Q: A phenylalanine on a helix sits among prolines and alanines at this site on a putative RNA binding domain protein from a viral metagenome. The binder is a nanobody, and both chains are numbered sequentially.

Target: MPEKKVIPMFEVASSNIKAIGYHPGSLTLRIQFKAGGTYDYVGVAPAIFSAVMNSDSQGRFFFTKIKGKYECTKREDL

Starting nanobody: QVQLQESGGGLVQAGGSLRLSCAASGSISSRDFMGWYRQAPGKEREFVAGIIPSNITFYADSVKGRFTISRDNAKNTVYLQMNSLKPEDTAVYYCAVHQPRGSGDDDDDYEINEYWGQGTQVTVSS

Predicted structure:
């Protein structure tokens, strides 16, 4: 039952995203949206996490580089 | 290009400590994800610890509380302090740099380069 992994979440300055977290062992990127909903993206390389955290717009980075490119699971248990 | 030079591995008794070092040279960016991975015989390589520029650190559950990753930006060197070592920690430890290539934020594809050290053996005897 690895779905309850503790993933540290870091708040970001974004109009759409509240926080982003990453679990390098499972290549899991977690995004918590301000409108609600938390989503896990799998197969995300560590470089992508470093890039989104260093980008000037996390929302635009997500939309252009992450959304639709990785298997995604909504986390109803968080 | 990035070159990685690892050091600090060896043989140690259970409960002991080792400190691994990884000196990085070449086209290193302060934006890189730097980390340690390990591979035990007959097993897949697994993540151990990582660090990004904001000094955010990551640890595998199996090493939390025992291992500490740190970075010396002046020397482009990443360290792994390994305390309370167990026989289960026996593996070849690899330093890695995961670098987002800036072929342009305006290009269509985002490229990623991975660089790996040669590995250093850590053996923990009971």
């Amino acid at each position: 039952m690895p779905e309850k992994k503790v993933i540290p979440m870091f708040e970001v300055a974004s109009s759409n995203i509240k926080a982003i977290g990453y679990h390098p062992g499972s290549l899991t990127l977690r995004i918590q949206f301000k409108a609600g909903g938390t989503y896990d993206y799998v197969g995300v390389a560590p470089a992508i996490f470093s890039a989104v955290m260093n980008s000037d717009s996390q929302g635009r980075f997500f939309f252009t580089k992450i959304k639709g490119k990785y298997e995604c699971t909504k986390r109803e248990d968080l | 290009q990035v070159q990685l030079q690892e050091s600090g591995g060896g043989l140690v008794q259970a409960g002991g400590s080792l400190r691994l070092s990884c000196a990085a040279s070449g086209s290193i960016s302060s934006r890189d994800f730097m980390g340690w991975y390990r591979q035990a015989p007959g097993k897949e390589r697994e993540f151990v610890a990582g660090i990004i520029p904001s000094n955010i650190t990551f640890y595998a559950d199996s090493v939390k509380g025992r291992f500490t990753i740190s970075r010396d930006n002046a020397k482009n060197t990443v360290y792994l302090q390994m305390n309370s070592l167990k026989p289960e920690d026996t593996a070849v430890y690899y330093c890695a740099v995961h670098q987002p290539r800036g072929s342009g934020d305006d290009d269509d594809d985002y490229e990623i380069n991975e660089y790996w050290g040669q590995g250093t053996q850590v053996t923990v005897s009971s």

How do they meet?

A: All structures here are modeled, so every effect on binding is a prediction. That phenylalanine, the target's F49, meets the binder's CDR2. CDR1 reaches the target's P24, P46, S50 and N54, while CDR3 lies along its helical A47, I48, A51, F61 and K65. Substitutions are always in the binder, and each round builds on the template, the best design so far.

Q: What do R31H and F33I do in CDR1?

A: They are predicted to destabilize the complex severely. Originally, R31 hydrogen-bonds through backbone to the target's S50 and touches N54, while F33 rests on the target's P24 and P46. The variant has no reliable placement, and neither substitution can be singled out.

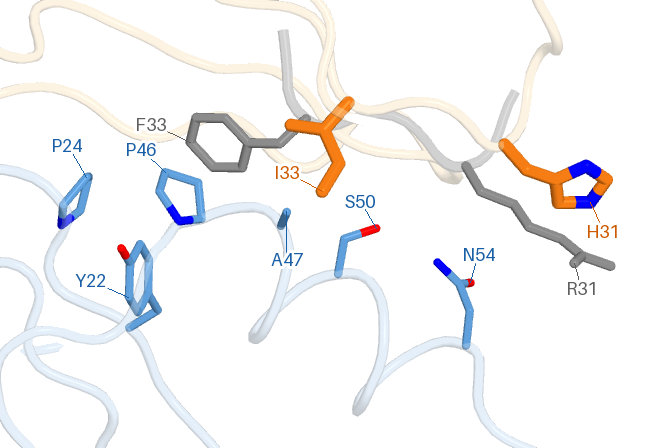
F33I and R31H near the target's P24, P46, S50 and N54, with old side chains gray, new ones orange and target residues blue. Dashes in these pictures mark polar contacts in a single prediction; a bond that most other predictions lack is treated as absent in the text.

Q: And R31K with I112L?

A: This pair is predicted to stabilize the complex and becomes the template. K31 keeps arginine's charge and contacts, and L112 holds the target's I48 but leaves A47. The binder's F33 gains the target's Y22, and its D108 forms a backbone hydrogen bond to the target's K65. These gains may explain the result, though which substitution brings them is unclear.

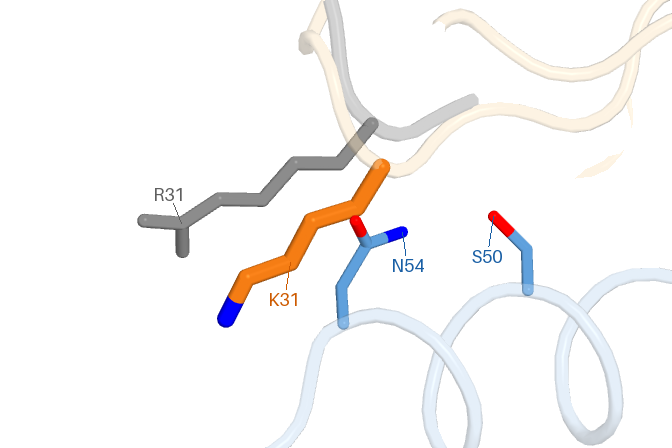
R31K beside the target's S50 and N54.

Q: What about F33D and Y110E?

A: Strong destabilization is predicted. The template's F33 covers the target's Y22, P24 and P46, and its Y110 lies against the target's A51, F61 and K65. Carboxylates probably suit these largely nonpolar patches poorly, but the model is too uncertain to show new contacts.

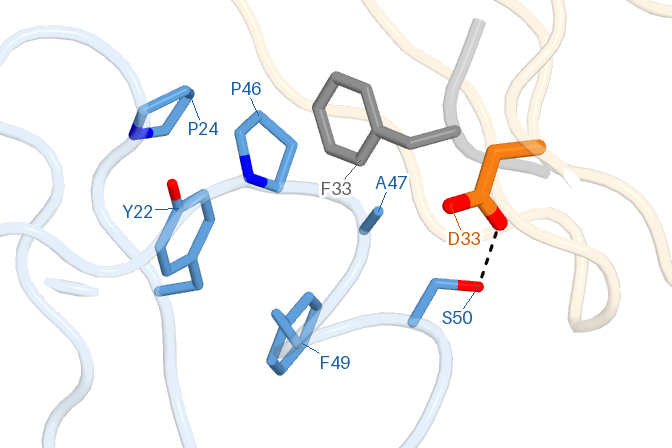
F33D near the target's Y22, P24 and P46.

Q: Suppose those positions take F33V and Y110G?

A: Again the complex is predicted to be far less stable, with no dependable arrangement. Valine is short and glycine has no side chain, so losing both rings plausibly leaves gaps even without added charge.

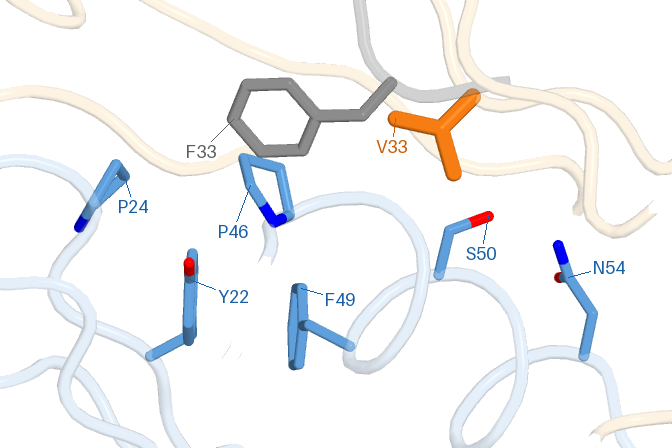
F33V near the target's Y22, P24 and P46.

Q: How does T57I fare in CDR2?

A: It is predicted to destabilize the complex. Neither side chain steadily contacts the target, so the effect seems indirect. The binder's K31 loses the target's S50 and N54, which its I52 and P53 respectively pick up, and its F33 leaves the target's Y22.

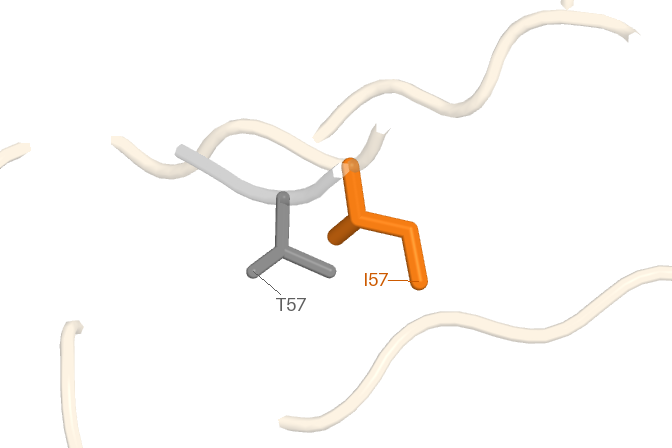
T57I, with no target residue close enough to draw.

Q: What comes of H98N with D109Q?

A: The prediction is a less stable complex. H98 lies against the target's P46 and A47; N98 hydrogen-bonds to the A47 backbone but gives up P46. Position 109 loses a faint contact with the target's K69, and the binder's D108 loses its bond to the target's K65. The new hydrogen bond apparently cannot compensate.

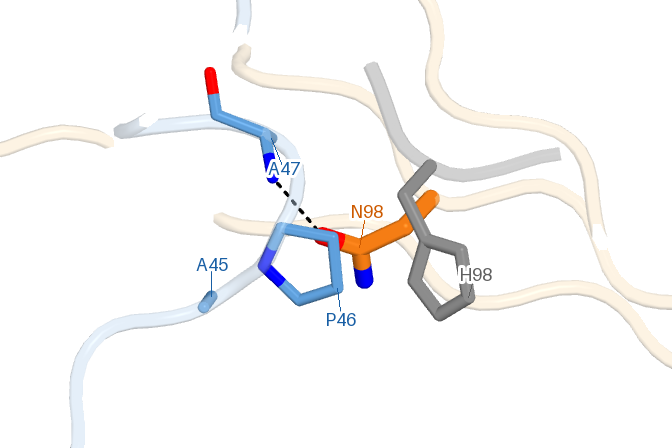
H98N beside the target's A45, P46 and A47.

Q: And F33R alone?

A: It is predicted to destabilize the complex greatly. The ring's contacts with the target's Y22, P24 and P46 give way to no trustworthy placement. A flexible, charged arginine probably cannot replace a flat, nonpolar face against prolines.

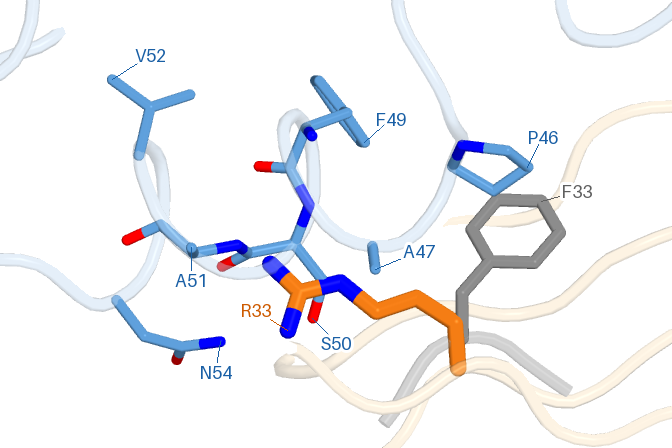
F33R laid onto the earlier design's pose, near the target's P46, F49 and S50.

Q: What does D108P do in CDR3?

A: Destabilization is predicted. D108's backbone hydrogen bond to the target's K65 dwindles to a glancing contact, and the binder's F33 slips off the target's Y22 and P24. Proline lacks an amide hydrogen and restricts the backbone, which may reshape the loop.

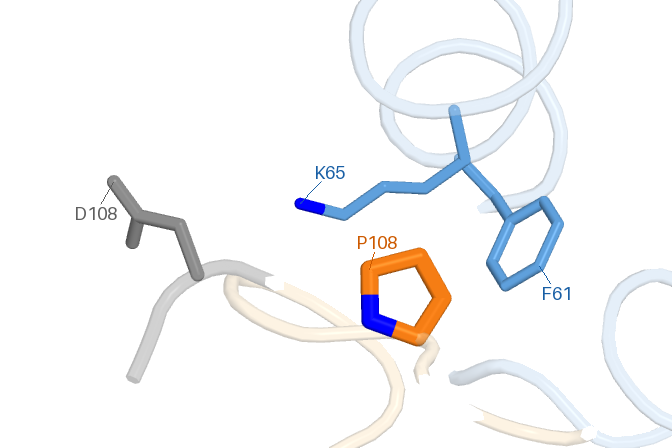
D108P near the target's F61 and K65, with the old binder laid onto the new pose.

Q: How about H98Y?

A: The substitution is predicted to destabilize the complex. Tyrosine keeps the target's A47 but loses P46. The binder's F33 moves from the target's Y22 and P24 toward S50, and its K31 loses the bond to that serine, suggesting that the larger ring shifts the fit.

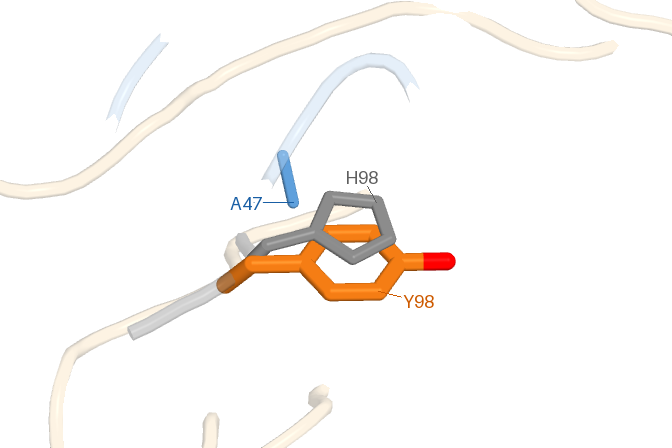
H98Y beside the target's A47, with the old binder laid onto the new pose.

Q: What happens with F33V by itself?

A: The complex is predicted to lose stability. Valine retains the target's P46 but not Y22 or P24, and the binder's K31, H98 and D108 also lose contacts. Being nonpolar seems insufficient without the ring's reach.

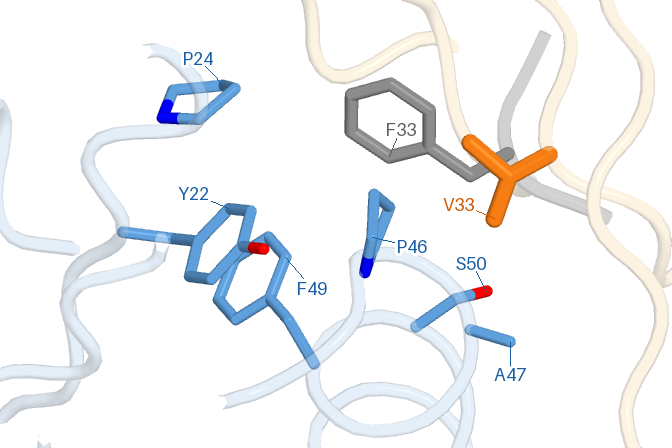
F33V among the target's Y22, P24 and P46.

Q: And I52E with Y110L?

A: Together they are predicted to destabilize the complex sharply. I52 had rested on the target's F49, and Y110 on its A51, F61 and K65; the variant's placement is unresolved. Either a charge beside F49 or the missing tyrosine ring could be responsible.

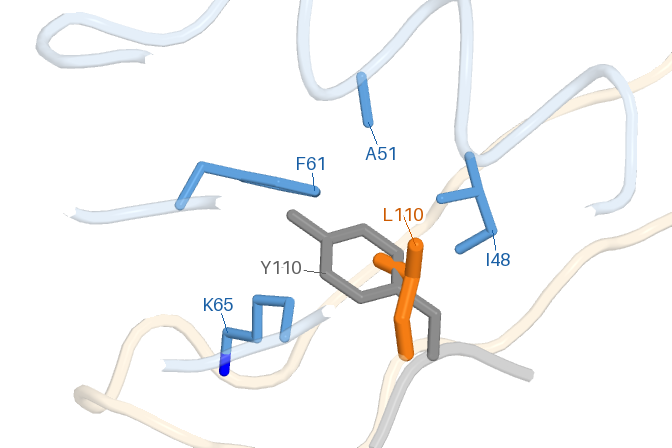
Y110L laid onto the earlier design's pose, near the target's I48, A51, F61 and K65.

Q: What is the effect of P100A?

A: It is predicted to stabilize the complex and joins the template. Alanine touches the target's A47 just as proline does, while the binder's Y110 loses the target's A51. The contacts do not explain the gain; a freer CDR3 backbone is one possibility.

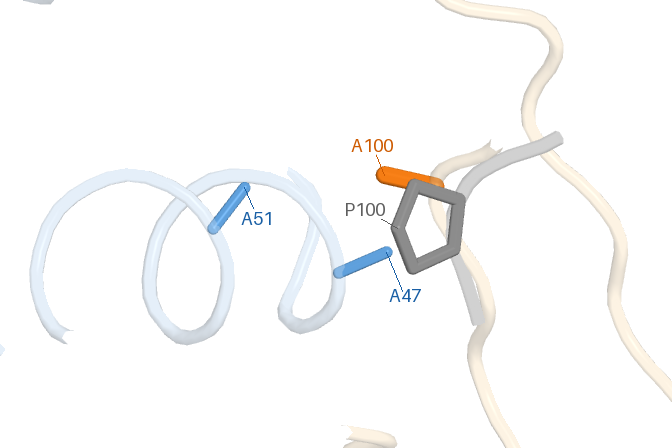
P100A beside the target's A47 and A51.

Q: What follows from F33I with D108Y?

A: A large loss of stability is predicted, with no credible docking. Isoleucine removes the ring from the target's Y22, P24 and P46, while tyrosine replaces an acid that now only grazes the target's K65 and K69. Their effects cannot be separated.

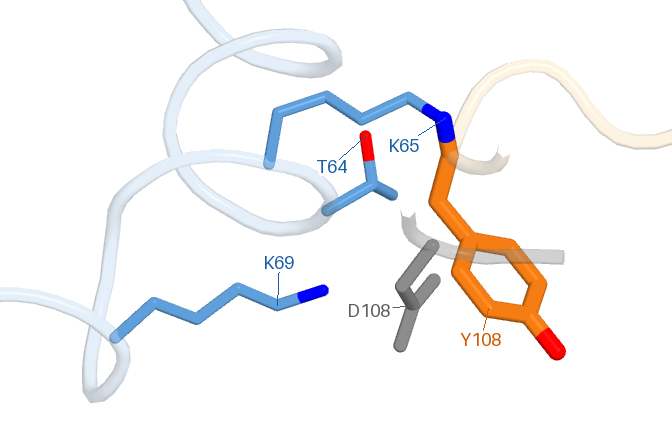
D108Y near the target's T64, K65 and K69.

Q: And I56M with S103L?

A: Predicted stability is essentially unchanged, so the template stays. M56 keeps the target's F10 and adds M53, and L103 reaches its F61 and K65, where serine had no steady contact. However, the binder's Y110 loses F61, its F58 loses the target's Y22, and its D109 loses a salt bridge to the target's K69. Gains and losses may cancel.

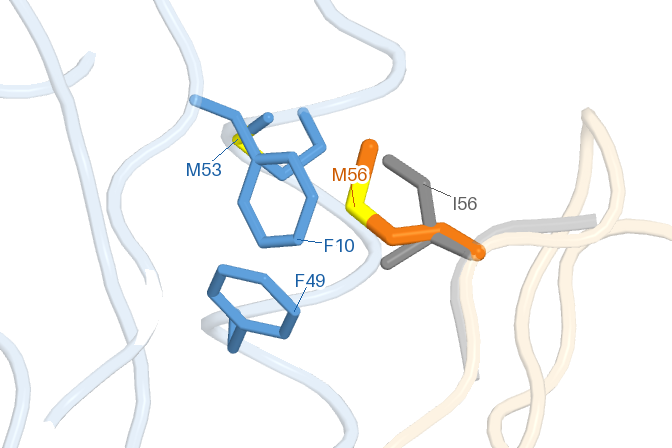
I56M near the target's F10, F49 and M53.

Q: How do F33L and D109E fare?

A: They are predicted to destabilize the complex heavily. L33 keeps the target's P46 but trades Y22 and P24 for S50. E109 merely brushes the target's K65, and the salt bridge to K69 disappears. Both substitutions preserve general chemistry, so shape and length may matter.

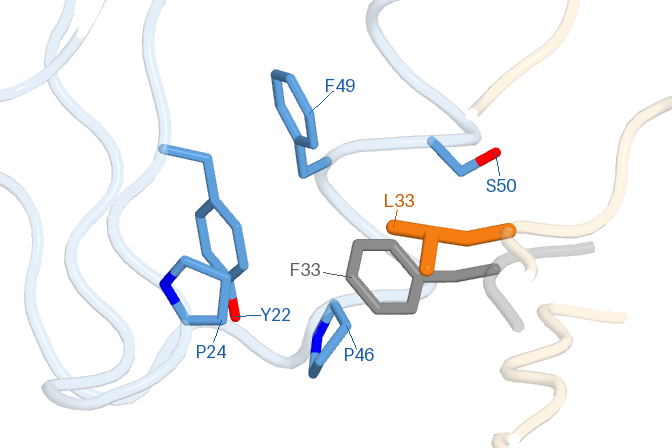
F33L near the target's Y22, P24, P46 and S50.

Q: What about P53N with N113S?

A: Stabilization is predicted, and both enter the template. P53 only skims the target's S50 and N54, whereas N53 hydrogen-bonds to N54. The binder's Y110 regains the target's A51, though its K31 loses the bond to S50. Position 113 has no steady contact either way, making the new bond a plausible but unisolated cause.

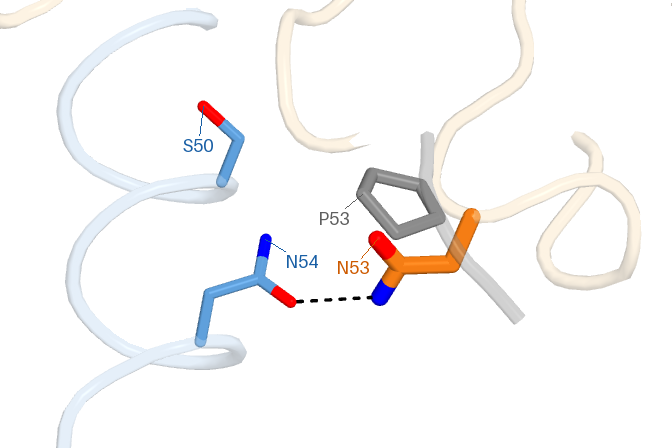
P53N beside the target's S50 and N54.

Q: What does F33V do on this template?

A: Here it is predicted to destabilize the complex severely. Valine again keeps only the target's P46, and the binder's F58 loses the target's P8 and F10. The binder's K31 regains its bond to the target's S50, but that apparently cannot replace the ring.

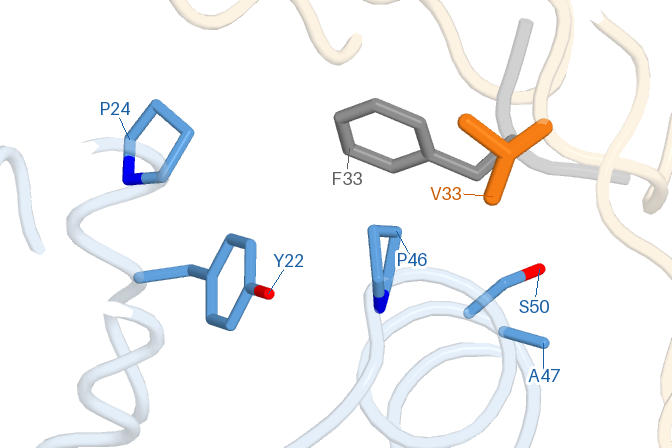
F33V near the target's Y22, P24, P46 and S50.

Q: And I52L?

A: Leucine is predicted to stabilize the complex and is carried forward. It keeps the target's S50 and exchanges F49 for M53, while the binder's F33 and I56 take up F49. Its different branching may allow snugger nonpolar contact, even though F33 leaves the target's Y22 and the binder's N53 loses its hydrogen bond.

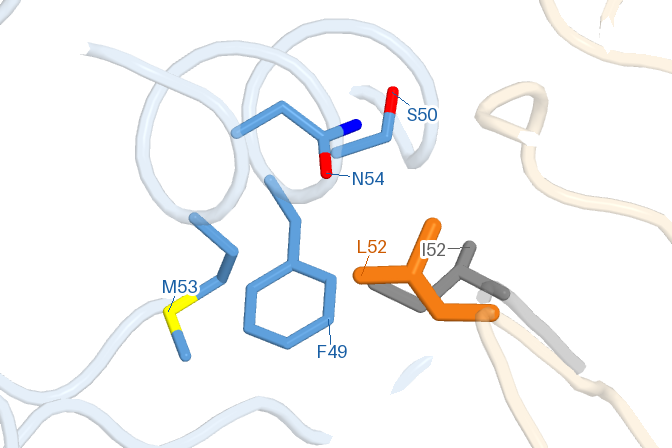
I52L among the target's F49, S50, M53 and N54.

Q: What does E111Y change?

A: It is predicted to leave stability about the same, and the template keeps E111. Neither residue steadily touches the target, which fits that indifference.

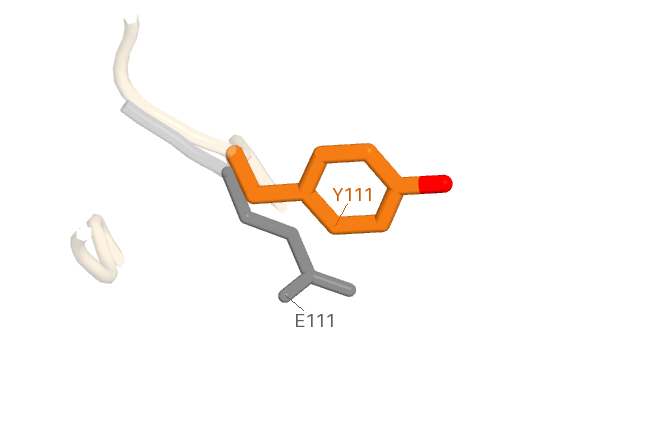
E111Y, with no target residue near enough to draw.

Q: Which design is best overall?

A: The one carrying R31K, I52L, P53N, P100A, I112L and N113S. Its interface is confidently modeled, and its complex is predicted to be far more stable than the starting one.

Final nanobody: QVQLQESGGGLVQAGGSLRLSCAASGSISSKDFMGWYRQAPGKEREFVAGILNSNITFYADSVKGRFTISRDNAKNTVYLQMNSLKPEDTAVYYCAVHQARGSGDDDDDYELSEYWGQGTQVTVSS

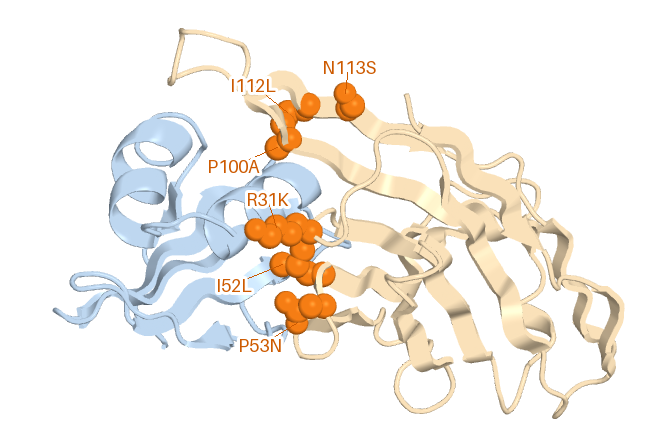
The whole final complex, with the target pale blue, the binder pale orange and side chains that differ from the start as orange spheres.

Q: What does this target want from a binder?

A: The predictions favor aromatic and aliphatic cover for a largely nonpolar surface. The clearest preference is the binder's F33, finally against the target's P46 and F49; every design replacing it fares worse. The binder's F58 spans the target's P8, F10, Y22, P24 and F49, and its F47 meets the target's P24 and G25, though neither is varied. Nonpolar L52 and I56 complete that side.

In CDR3, the predictions favor H98 and a small A100 by the target's A47, and accommodate L112 against its I48. The binder's Y110 covers the target's A51, F61 and K65 and seems worth keeping, although it is never changed alone. At the polar edge, the binder's K31 and N53 suit the region around the target's N54, each arriving with another substitution.

The predictions argue against smaller or charged residues at binder position 33, isoleucine at 57, tyrosine at 98 and proline at 108. Less directly, they discourage acids at 52 and 110, and new contacts that displace existing ones.